Q: The target is a dinitrogenase iron-molybdenum cofactor biosynthesis domain-containing protein from an Elusimicrobiota bacterium.

Target sequence: MIIAATSMGETLDSAFCEKFGRAPYFIIYDTSSSSFKAVKNSAVLLDSGAGPEAVRQLSSFGVQILLAGHIGGNASSALEAAKIKAVTGFSSSKTVEQVLSDFGKNPE

Starting nanobody, numbered sequentially: QVQLVESGGGLVRTGGSLRLSCAASGSISSVYITKWYRQAPGLQREWIATILSSRLTFYASSVEGRFTGSRENEETVYLYLNNLEPEDTAVYYCEVYDVLSKRSYWGQGTQVTVSS

Predicted starting complex, target first:
């Protein structure tokens, strides 16, 4: 499965980012290859519409699951249209790896 | 339909090792998670391990450093139990959770007994 997490940095040890649309990075983890890549989020530069633009980027990477802090209404609608399952409520007090662990323990 | 079979349990002395397996049959989606649980007599079922990928495995603090999970292939997951103690005596279960359908599949369990 292809999992995205919003991240302050480029590694699994980076702090998780609670903001979705303006997160500096997405960590894209592929469970089948056990590999990840970091992608700079181009939506951070937008004056408006960062949420829907971030969803377009995730869709282009084949993301199936998004781990996020809070998702606003416009971003939520875009995620549903893109068939991306969002799991929310994760905290910036954790690393991306710790958020992946919490997701694995309770994927709801 | 997915059917799960745990195996590899048995009787072992303190300090011994076992390898448990969780083998799935039937169609399995690429979007599922394997988890291990155990239940000792009179206690609640305890989560002990999650295998998210071959490189991302997570453990309860009670077993970390002693237990190691690995994925052999799309159908089979192992749990290596090392340095076993009498407190590890339990029935061990695997769960396969399909993230997209939100369905869980459970095996019937395998008994592990650790003698002093």
């Amino acid at each position: 499965m292809i999992i995205a997490a919003t991240s302050m940095g480029e590694t699994l040890d980076s702090a998780f980012c609670e903001k979705f649309g303006r997160a500096p990075y997405f960590i894209i983890y592929d469970t089948s290859s056990s590999s990840f890549k970091a992608v700079k989020n181009s939506a951070v530069l937008l004056d408006s519409g960062a949420g829907p633009e971030a969803v377009r980027q995730l869709s282009s990477f084949g993301v199936q699951i998004l781990l996020a802090g809070h998702i606003g209404g416009n971003a939520s609608s875009a995620l549903e249209a893109a068939k991306i399952k969002a799991v929310t409520g994760f905290s910036s007090s954790k690393t991306v790896e710790q958020v992946l662990s919490d997701f694995g323990k309770n994927p709801e | 339909q997915v059917q799960l079979v745990e195996s590899g349990g048995g009787l072992v002395r303190t300090g011994g090792s076992l390898r448990l397996s969780c083998a799935a049959s039937g169609s399995i989606s690429s979007v599922y998670i394997t988890k291990w649980y155990r239940q000792a007599p009179g206690l609640q079922r305890e989560w002990i391990a999650t295998i998210l990928s071959s490189r991302l495995t997570f453990y309860a603090s009670s077993v970390e450093g002693r237990f190691t999970g690995s994925r052999e292939n799309e159908e089979t997951v192992y749990l290596y139990l090392n340095n076993l103690e009498p407190e590890d005596t339990a029935v061990y279960y695997c769960e396969v959770y399909d993230v997209l359908s939100k369905r869980s599949y459970w095996g019937q369990g395998t008994q592990v007994t650790v003698s002093s």

A: All structures and binding outcomes here are computed predictions, not laboratory measurements.

Q: Nanobody Leu52, in CDR2, packs against target Ile3, Thr31 and Leu100. Does the Leu52Thr mutant hold on more tightly?

A: Seemingly not; its predicted grip loosens. No reliable binding pose emerges. Threonine is shorter and more polar, so it probably fills this largely hydrophobic patch poorly.

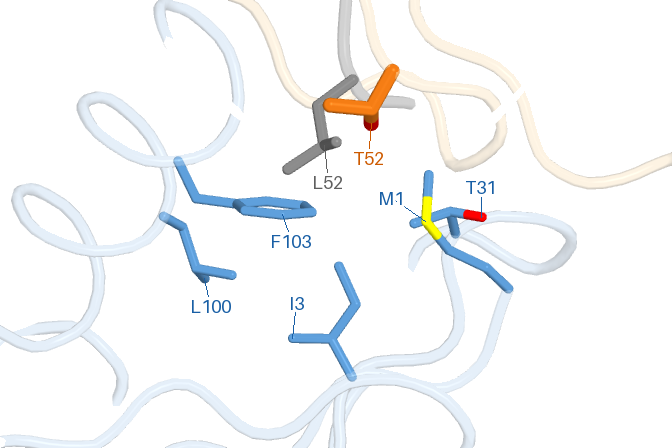
Leu52Thr overlaid on the starting pose near target Ile3, Thr31 and Leu100, with the old side chain gray, the new orange and target residues blue. These views use one predicted model apiece and draw its polar contacts as dashes; some don't hold up in repeat predictions, and the text doesn't count them.

Q: In CDR1, Ser30 grazes target Met1; in CDR3, Lys102 sits near the like charge of target Lys85. Is Ser30Trp + Lys102Tyr beneficial, detrimental or neutral?

A: Roughly neutral, as predicted. The nanobody adopts a different pose, with Trp30 brushing target Ser60 and Tyr102 against target Lys83. That move obscures whether removing the charge helps. The starting design remains the current lead.

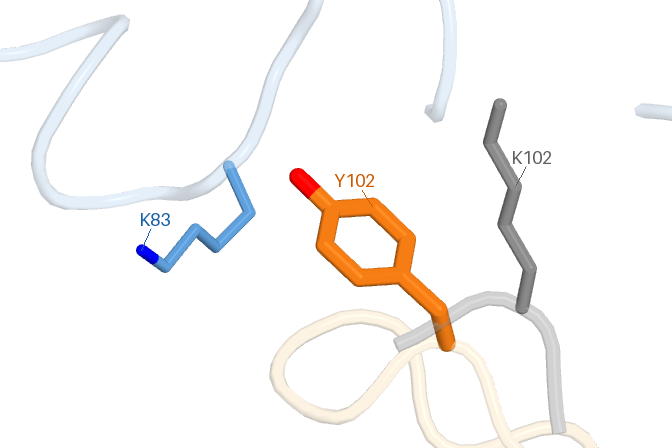
Lys102Tyr near target Lys83, with the old nanobody overlaid on the new pose.

Q: Which way does Ser30Arg, replacing that light touch on target Met1, shift affinity?

A: Downward; affinity likely drops sharply. The complex becomes uncertain. A long, positive side chain may be unwelcome here, but the serine's slight contact doesn't explain so large a loss.

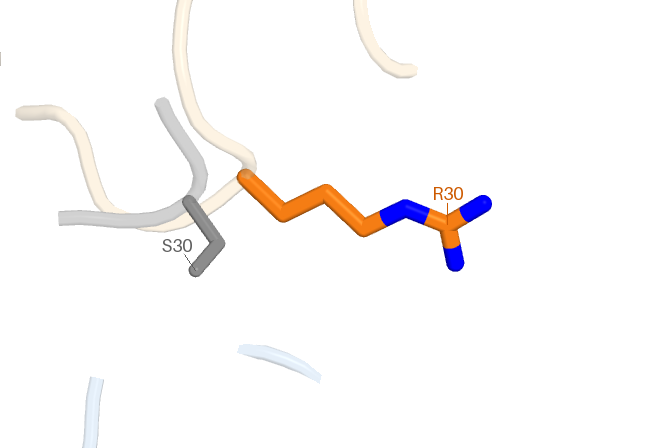
Ser30Arg overlaid on the starting pose, with no target residue close enough to draw.

Q: Leu52 meets target Ile3, Thr31 and Leu100, while Phe58, also in CDR2, rests on target Leu100 and Ser101. Where does Leu52Val + Phe58Tyr push binding?

A: Far downward in the prediction, with no dependable pose. Valine, like threonine, may be too short at 52, though the hydroxyl added at 58 could also matter.

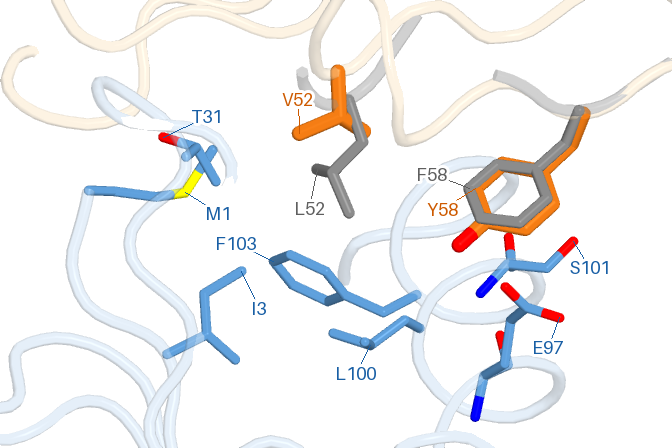
Leu52Val + Phe58Tyr overlaid on the starting pose near target Ile3, Thr31, Leu100 and Ser101.

Q: Phe58Thr replaces the ring lying on target Leu100 and Ser101. Does this mutant grip more tightly?

A: Seemingly yes; its predicted grip is much tighter, and it becomes the current lead. Thr58 packs against target Lys105 instead. Nanobody Ile33 gains contact with target Gly104, and nanobody Leu100 with target Lys85. At target Ser34, nanobody Arg55 trades packing for a backbone hydrogen bond, while Ser54 loses one hydrogen bond. Such widespread changes suggest that removing the bulky ring lets the whole binding face settle better.

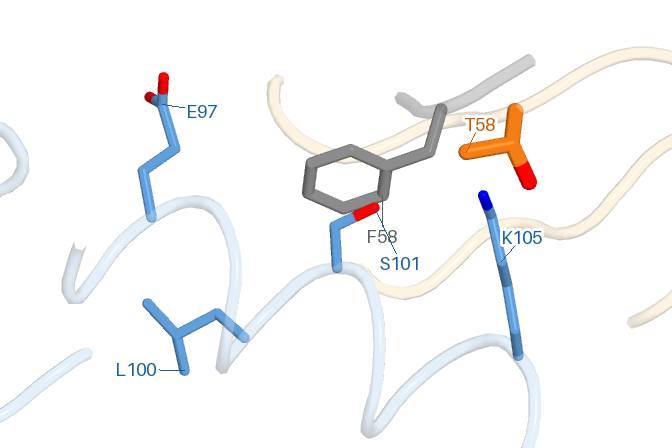
Phe58Thr beside target Glu97, Leu100, Ser101 and Lys105.

Q: Leu56, in CDR2, packs against target Tyr29, Glu97 and Leu100. Which label suits Leu56Ile: beneficial, detrimental or neutral?

A: Beneficial, by prediction, so it joins Phe58Thr in the current lead. Ile56 keeps all three contacts and adds target Ser101. Isoleucine is as large as leucine but branches nearer the backbone, a shape that probably fits this helix surface better.

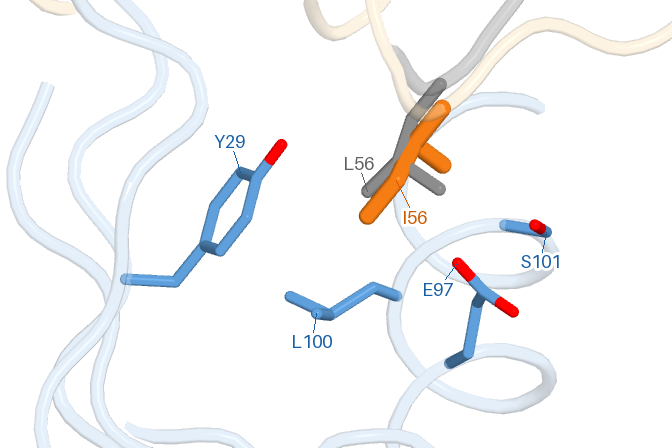
Leu56Ile among target Tyr29, Glu97, Leu100 and Ser101.

Q: Ile56 now touches target Tyr29, Glu97, Leu100 and Ser101. In which direction does Ile56Asp shift affinity?

A: Downward; affinity likely falls steeply. No convincing pose remains. Aspartate would give up hydrophobic packing and put a negative charge beside target Glu97.

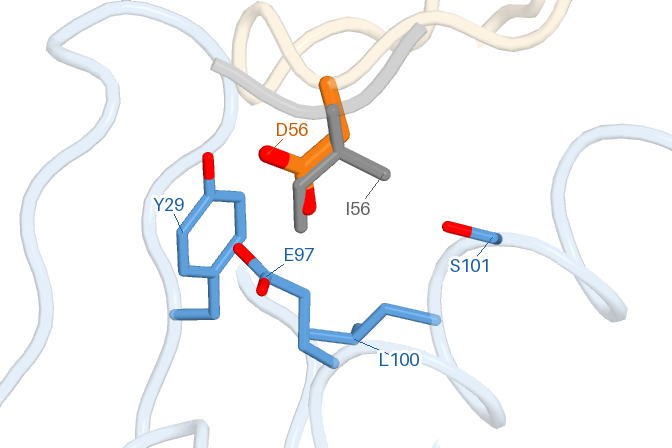
Ile56Asp overlaid on the lead's pose near target Tyr29, Glu97, Leu100 and Ser101.

Q: Ile33, in CDR1, contacts target Phe103, Gly104 and Pro107. Tyr97, in CDR3, packs on target Pro107 and hydrogen-bonds to target Glu108. Which way does Ile33Tyr + Tyr97Glu push binding?

A: Strongly downward in the model, and the pose is uncertain. A ring at 33 may crowd the target, while glutamate at 97 may repel target Glu108. Either could be responsible.

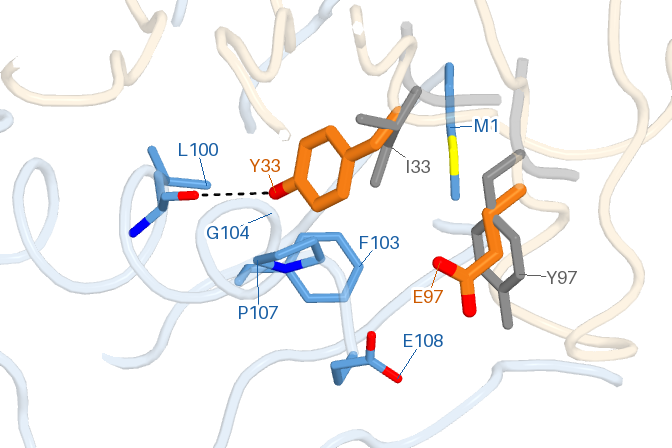
Ile33Tyr + Tyr97Glu near target Phe103, Gly104, Pro107 and Glu108.

Q: Tyr97Met alone replaces that partner of target Pro107 and Glu108. Is the hold tighter?

A: Seemingly not; the predicted hold loosens greatly, with no trustworthy pose. Methionine offers neither a flat ring for the proline nor a hydroxyl for the glutamate, so hydrophobicity alone appears insufficient.

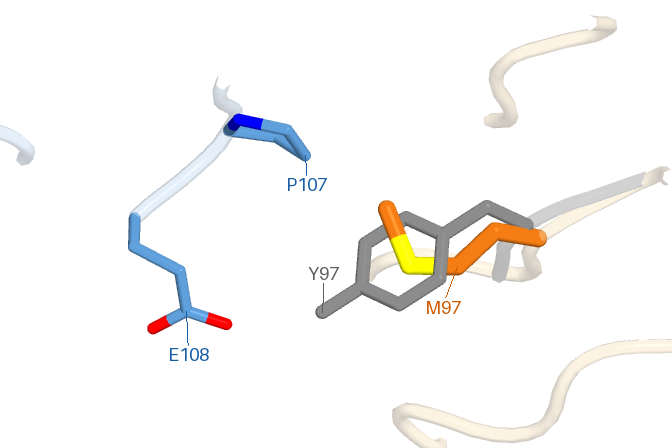
Tyr97Met overlaid on the lead's pose near target Pro107 and Glu108.

Q: How would you label Ile56Val, at the contact with target Tyr29, Glu97, Leu100 and Ser101?

A: Highly detrimental, as modelled, leaving the placement unclear. Valine keeps isoleucine's branching but has one carbon fewer. Since leucine also supports a pose, that extra reach probably matters.

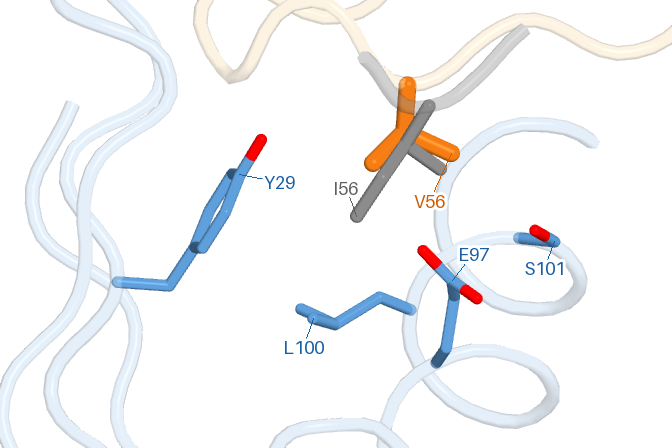
Ile56Val overlaid on the lead's pose near target Tyr29, Glu97, Leu100 and Ser101.

Q: In the current lead, Ser30 hydrogen-bonds to target Gln64, and Ser54 in CDR2 makes a backbone hydrogen bond to target Ser34. Predict the affinity shift for Ser30Leu + Ser54Tyr.

A: Downward; affinity likely drops a long way, and no pose is convincing. Leucine's side chain cannot hydrogen-bond, and tyrosine may crowd the CDR2 turn, but their effects can't be separated.

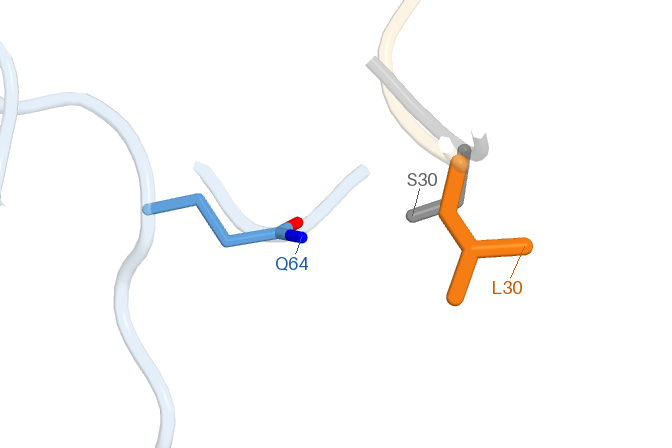
Ser30Leu overlaid on the lead's pose near target Gln64.

Q: Tyr32, in CDR1, only brushes target Met1. Arg55 packs against target Leu12 and forms a salt bridge with target Glu97. Where does Tyr32Phe + Arg55Glu push binding?

A: Sharply downward in the prediction, without a reliable pose. Reversing the charge would turn the salt bridge into repulsion, a plausible cause, although Tyr32Phe may contribute.

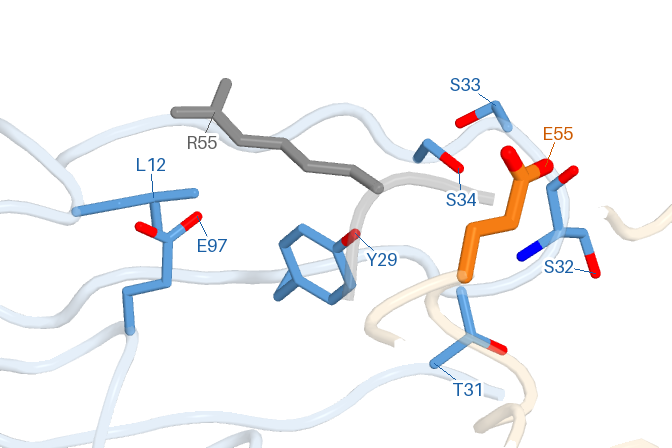
Arg55Glu overlaid on the lead's pose near target Leu12, Ser34 and Glu97.

Q: Ile56 lies against target Tyr29, Glu97, Leu100 and Ser101, and Tyr97 against target Pro107 and Glu108. Does Ile56Met + Tyr97Trp hold on more tightly?

A: Seemingly not; the modelled grip is far weaker and the pose unresolved. Both replacements keep the general chemistry, but methionine is unbranched and flexible, and tryptophan is bulkier and lacks the hydroxyl. Shape may matter at either site.

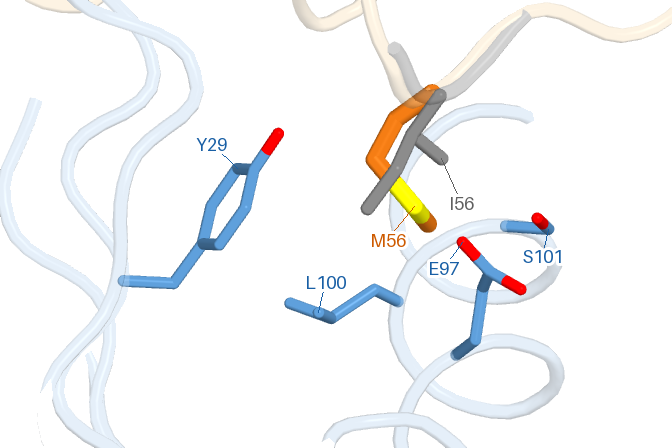
Ile56Met overlaid on the lead's pose near target Tyr29, Glu97, Leu100 and Ser101.

Q: Tyr97Ala trims the side chain meeting target Pro107 and Glu108 to a methyl. Beneficial, detrimental or neutral?

A: Predicted to be very detrimental, with no credible pose. Together with Tyr97Met, this suggests that tyrosine's combination of ring and hydroxyl anchors this end of the interface.

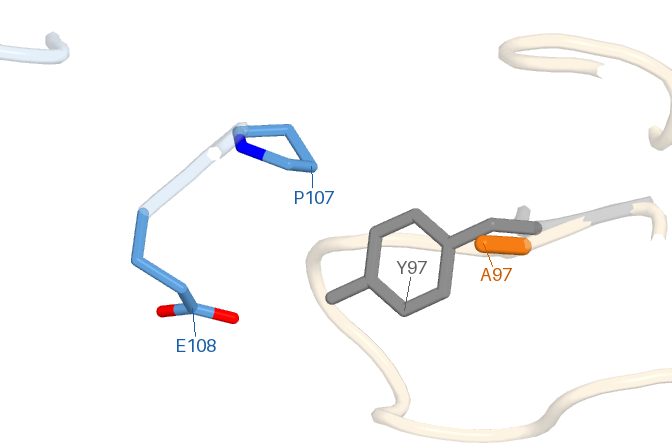
Tyr97Ala overlaid on the lead's pose near target Pro107 and Glu108.

Q: Arg55 contacts target Leu12 and Glu97, while Val99, in CDR3, packs against target Ile65, Lys85 and Phe103. Which way does Arg55Gln + Val99Glu shift affinity?

A: Downward; affinity likely drops greatly, and the pose is in doubt. Glutamine cannot keep the salt bridge. Glutamate might pair with target Lys85, but would also press a charge against two hydrophobic residues. Both substitutions could hurt.

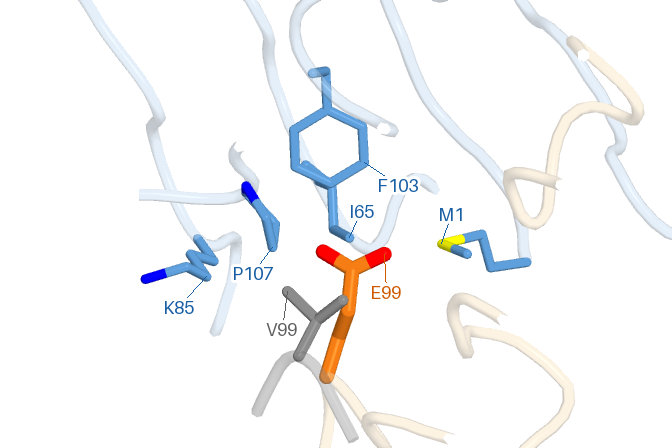
Val99Glu overlaid on the lead's pose near target Ile65, Lys85 and Phe103.

Q: The nanobody's own Leu100, in CDR3, rests on target Lys85. In which direction does Leu100Ala push binding?

A: Far downward, as computed, with no secure pose. Lysine's hydrocarbon stem offers a packing surface that alanine may not reach. The loss is large for one partner, so leucine might also support the loop's shape.

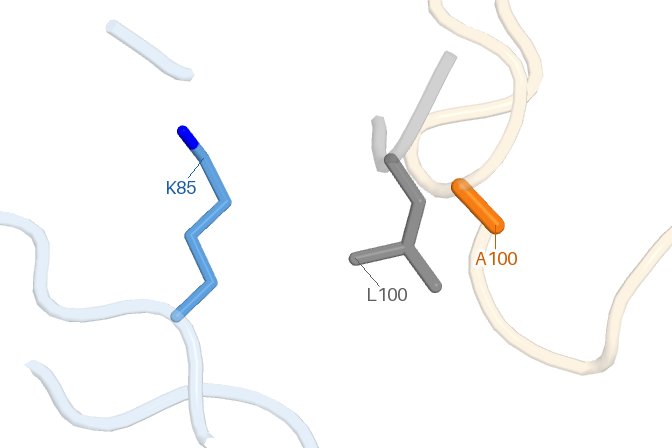
Leu100Ala overlaid on the lead's pose near target Lys85.

Q: Val99 sits against target Ile65, Lys85 and Phe103, and Lys102 is close to that same lysine. Does Val99Ser + Lys102Asp tighten the grip?

A: Seemingly not; the predicted grip loosens drastically and the placement is uncertain. Aspartate should suit the nearby positive charge, so lost hydrophobic packing at 99 is a reasonable suspect, though neither substitution is isolated.

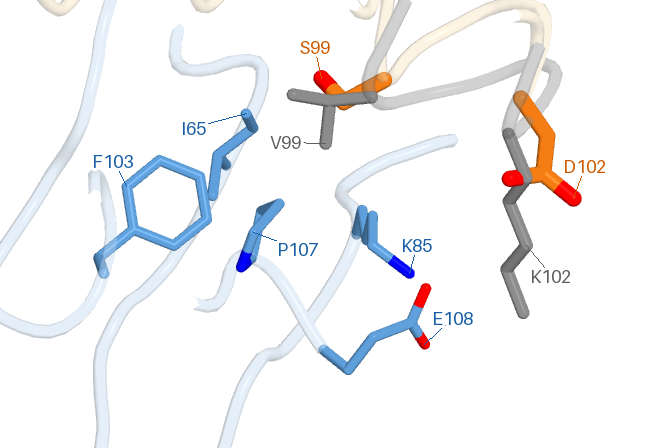
Val99Ser + Lys102Asp overlaid on the lead's pose near target Ile65, Lys85 and Phe103.

Q: Val31, in CDR1, packs against target Met1 and Gln64, and Ser54's backbone hydrogen-bonds to target Ser34. Choose a label for Val31Thr + Ser54Pro.

A: Beneficial in the prediction, and both substitutions enter the current lead. Thr31 retains only target Met1, and Pro54 just grazes target Thr31, Ser32 and Ser34. Elsewhere, framework Trp47 gains packing on target Lys105, and nanobody Ser53 a hydrogen bond to target Ser34. Proline may stiffen the CDR2 turn, and threonine may suit a partly exposed site, but neither can be credited alone.

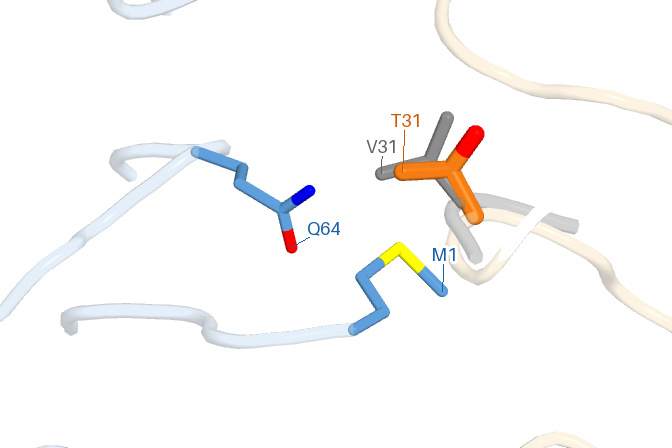
Val31Thr beside target Met1 and Gln64.

Q: Ser30 makes a backbone-to-backbone hydrogen bond with target Met1 and another hydrogen bond with target Gln64. How does Ser30Asn shift affinity?

A: In neither direction; affinity is likely about unchanged. Asn30 keeps both bonds, suggesting that another small polar residue serves equally well. The current lead keeps serine.

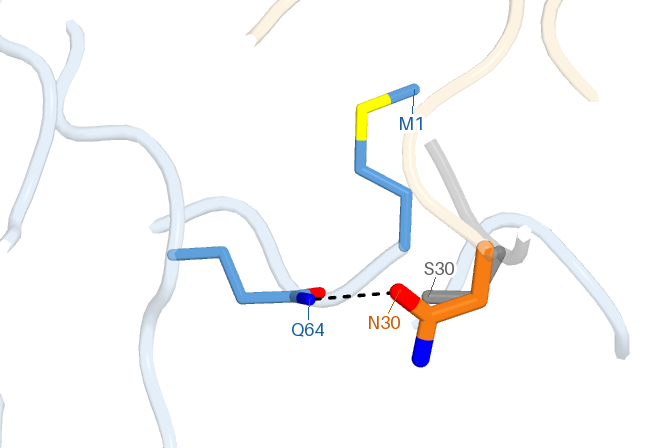
Ser30Asn beside target Met1 and Gln64.

Q: Which design is best overall?

A: The one carrying Val31Thr + Ser54Pro + Leu56Ile + Phe58Thr. It is predicted to bind far better than the start, with a confidently modelled interface.

Its sequence: QVQLVESGGGLVRTGGSLRLSCAASGSISSTYITKWYRQAPGLQREWIATILSPRITTYASSVEGRFTGSRENEETVYLYLNNLEPEDTAVYYCEVYDVLSKRSYWGQGTQVTVSS

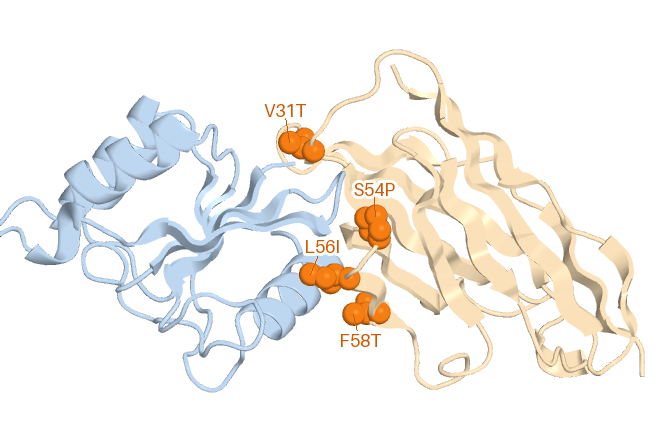
The final complex, target pale blue and nanobody pale orange, with side chains that differ from the start as orange spheres.

Q: What does this target want from a binder?

A: The predictions favor closely fitted hydrophobic side chains along the target helix bearing Leu100, Phe103 and Gly104. On the nanobody, that means leucine at 52 and isoleucine at 56, with threonine rather than phenylalanine at 58. Ile33 and Val99 also pack against target Phe103, though they are changed only in pairs. In CDR3, the predictions favor Tyr97 for target Pro107 and Glu108, and leucine at 100 for target Lys85.

Around that core, the favored design has a small polar residue at 30 for target Gln64, Ser53 hydrogen-bonding to target Tyr29 and Ser34, Arg55 opposite target Glu97, and Thr31 together with Pro54.

The predictions argue against shortening nanobody residues 52, 56 or 100, replacing Tyr97, putting arginine at 30, or placing an acidic residue near target Glu97. Even losing one carbon can be costly, so shape appears to matter as much as chemical class.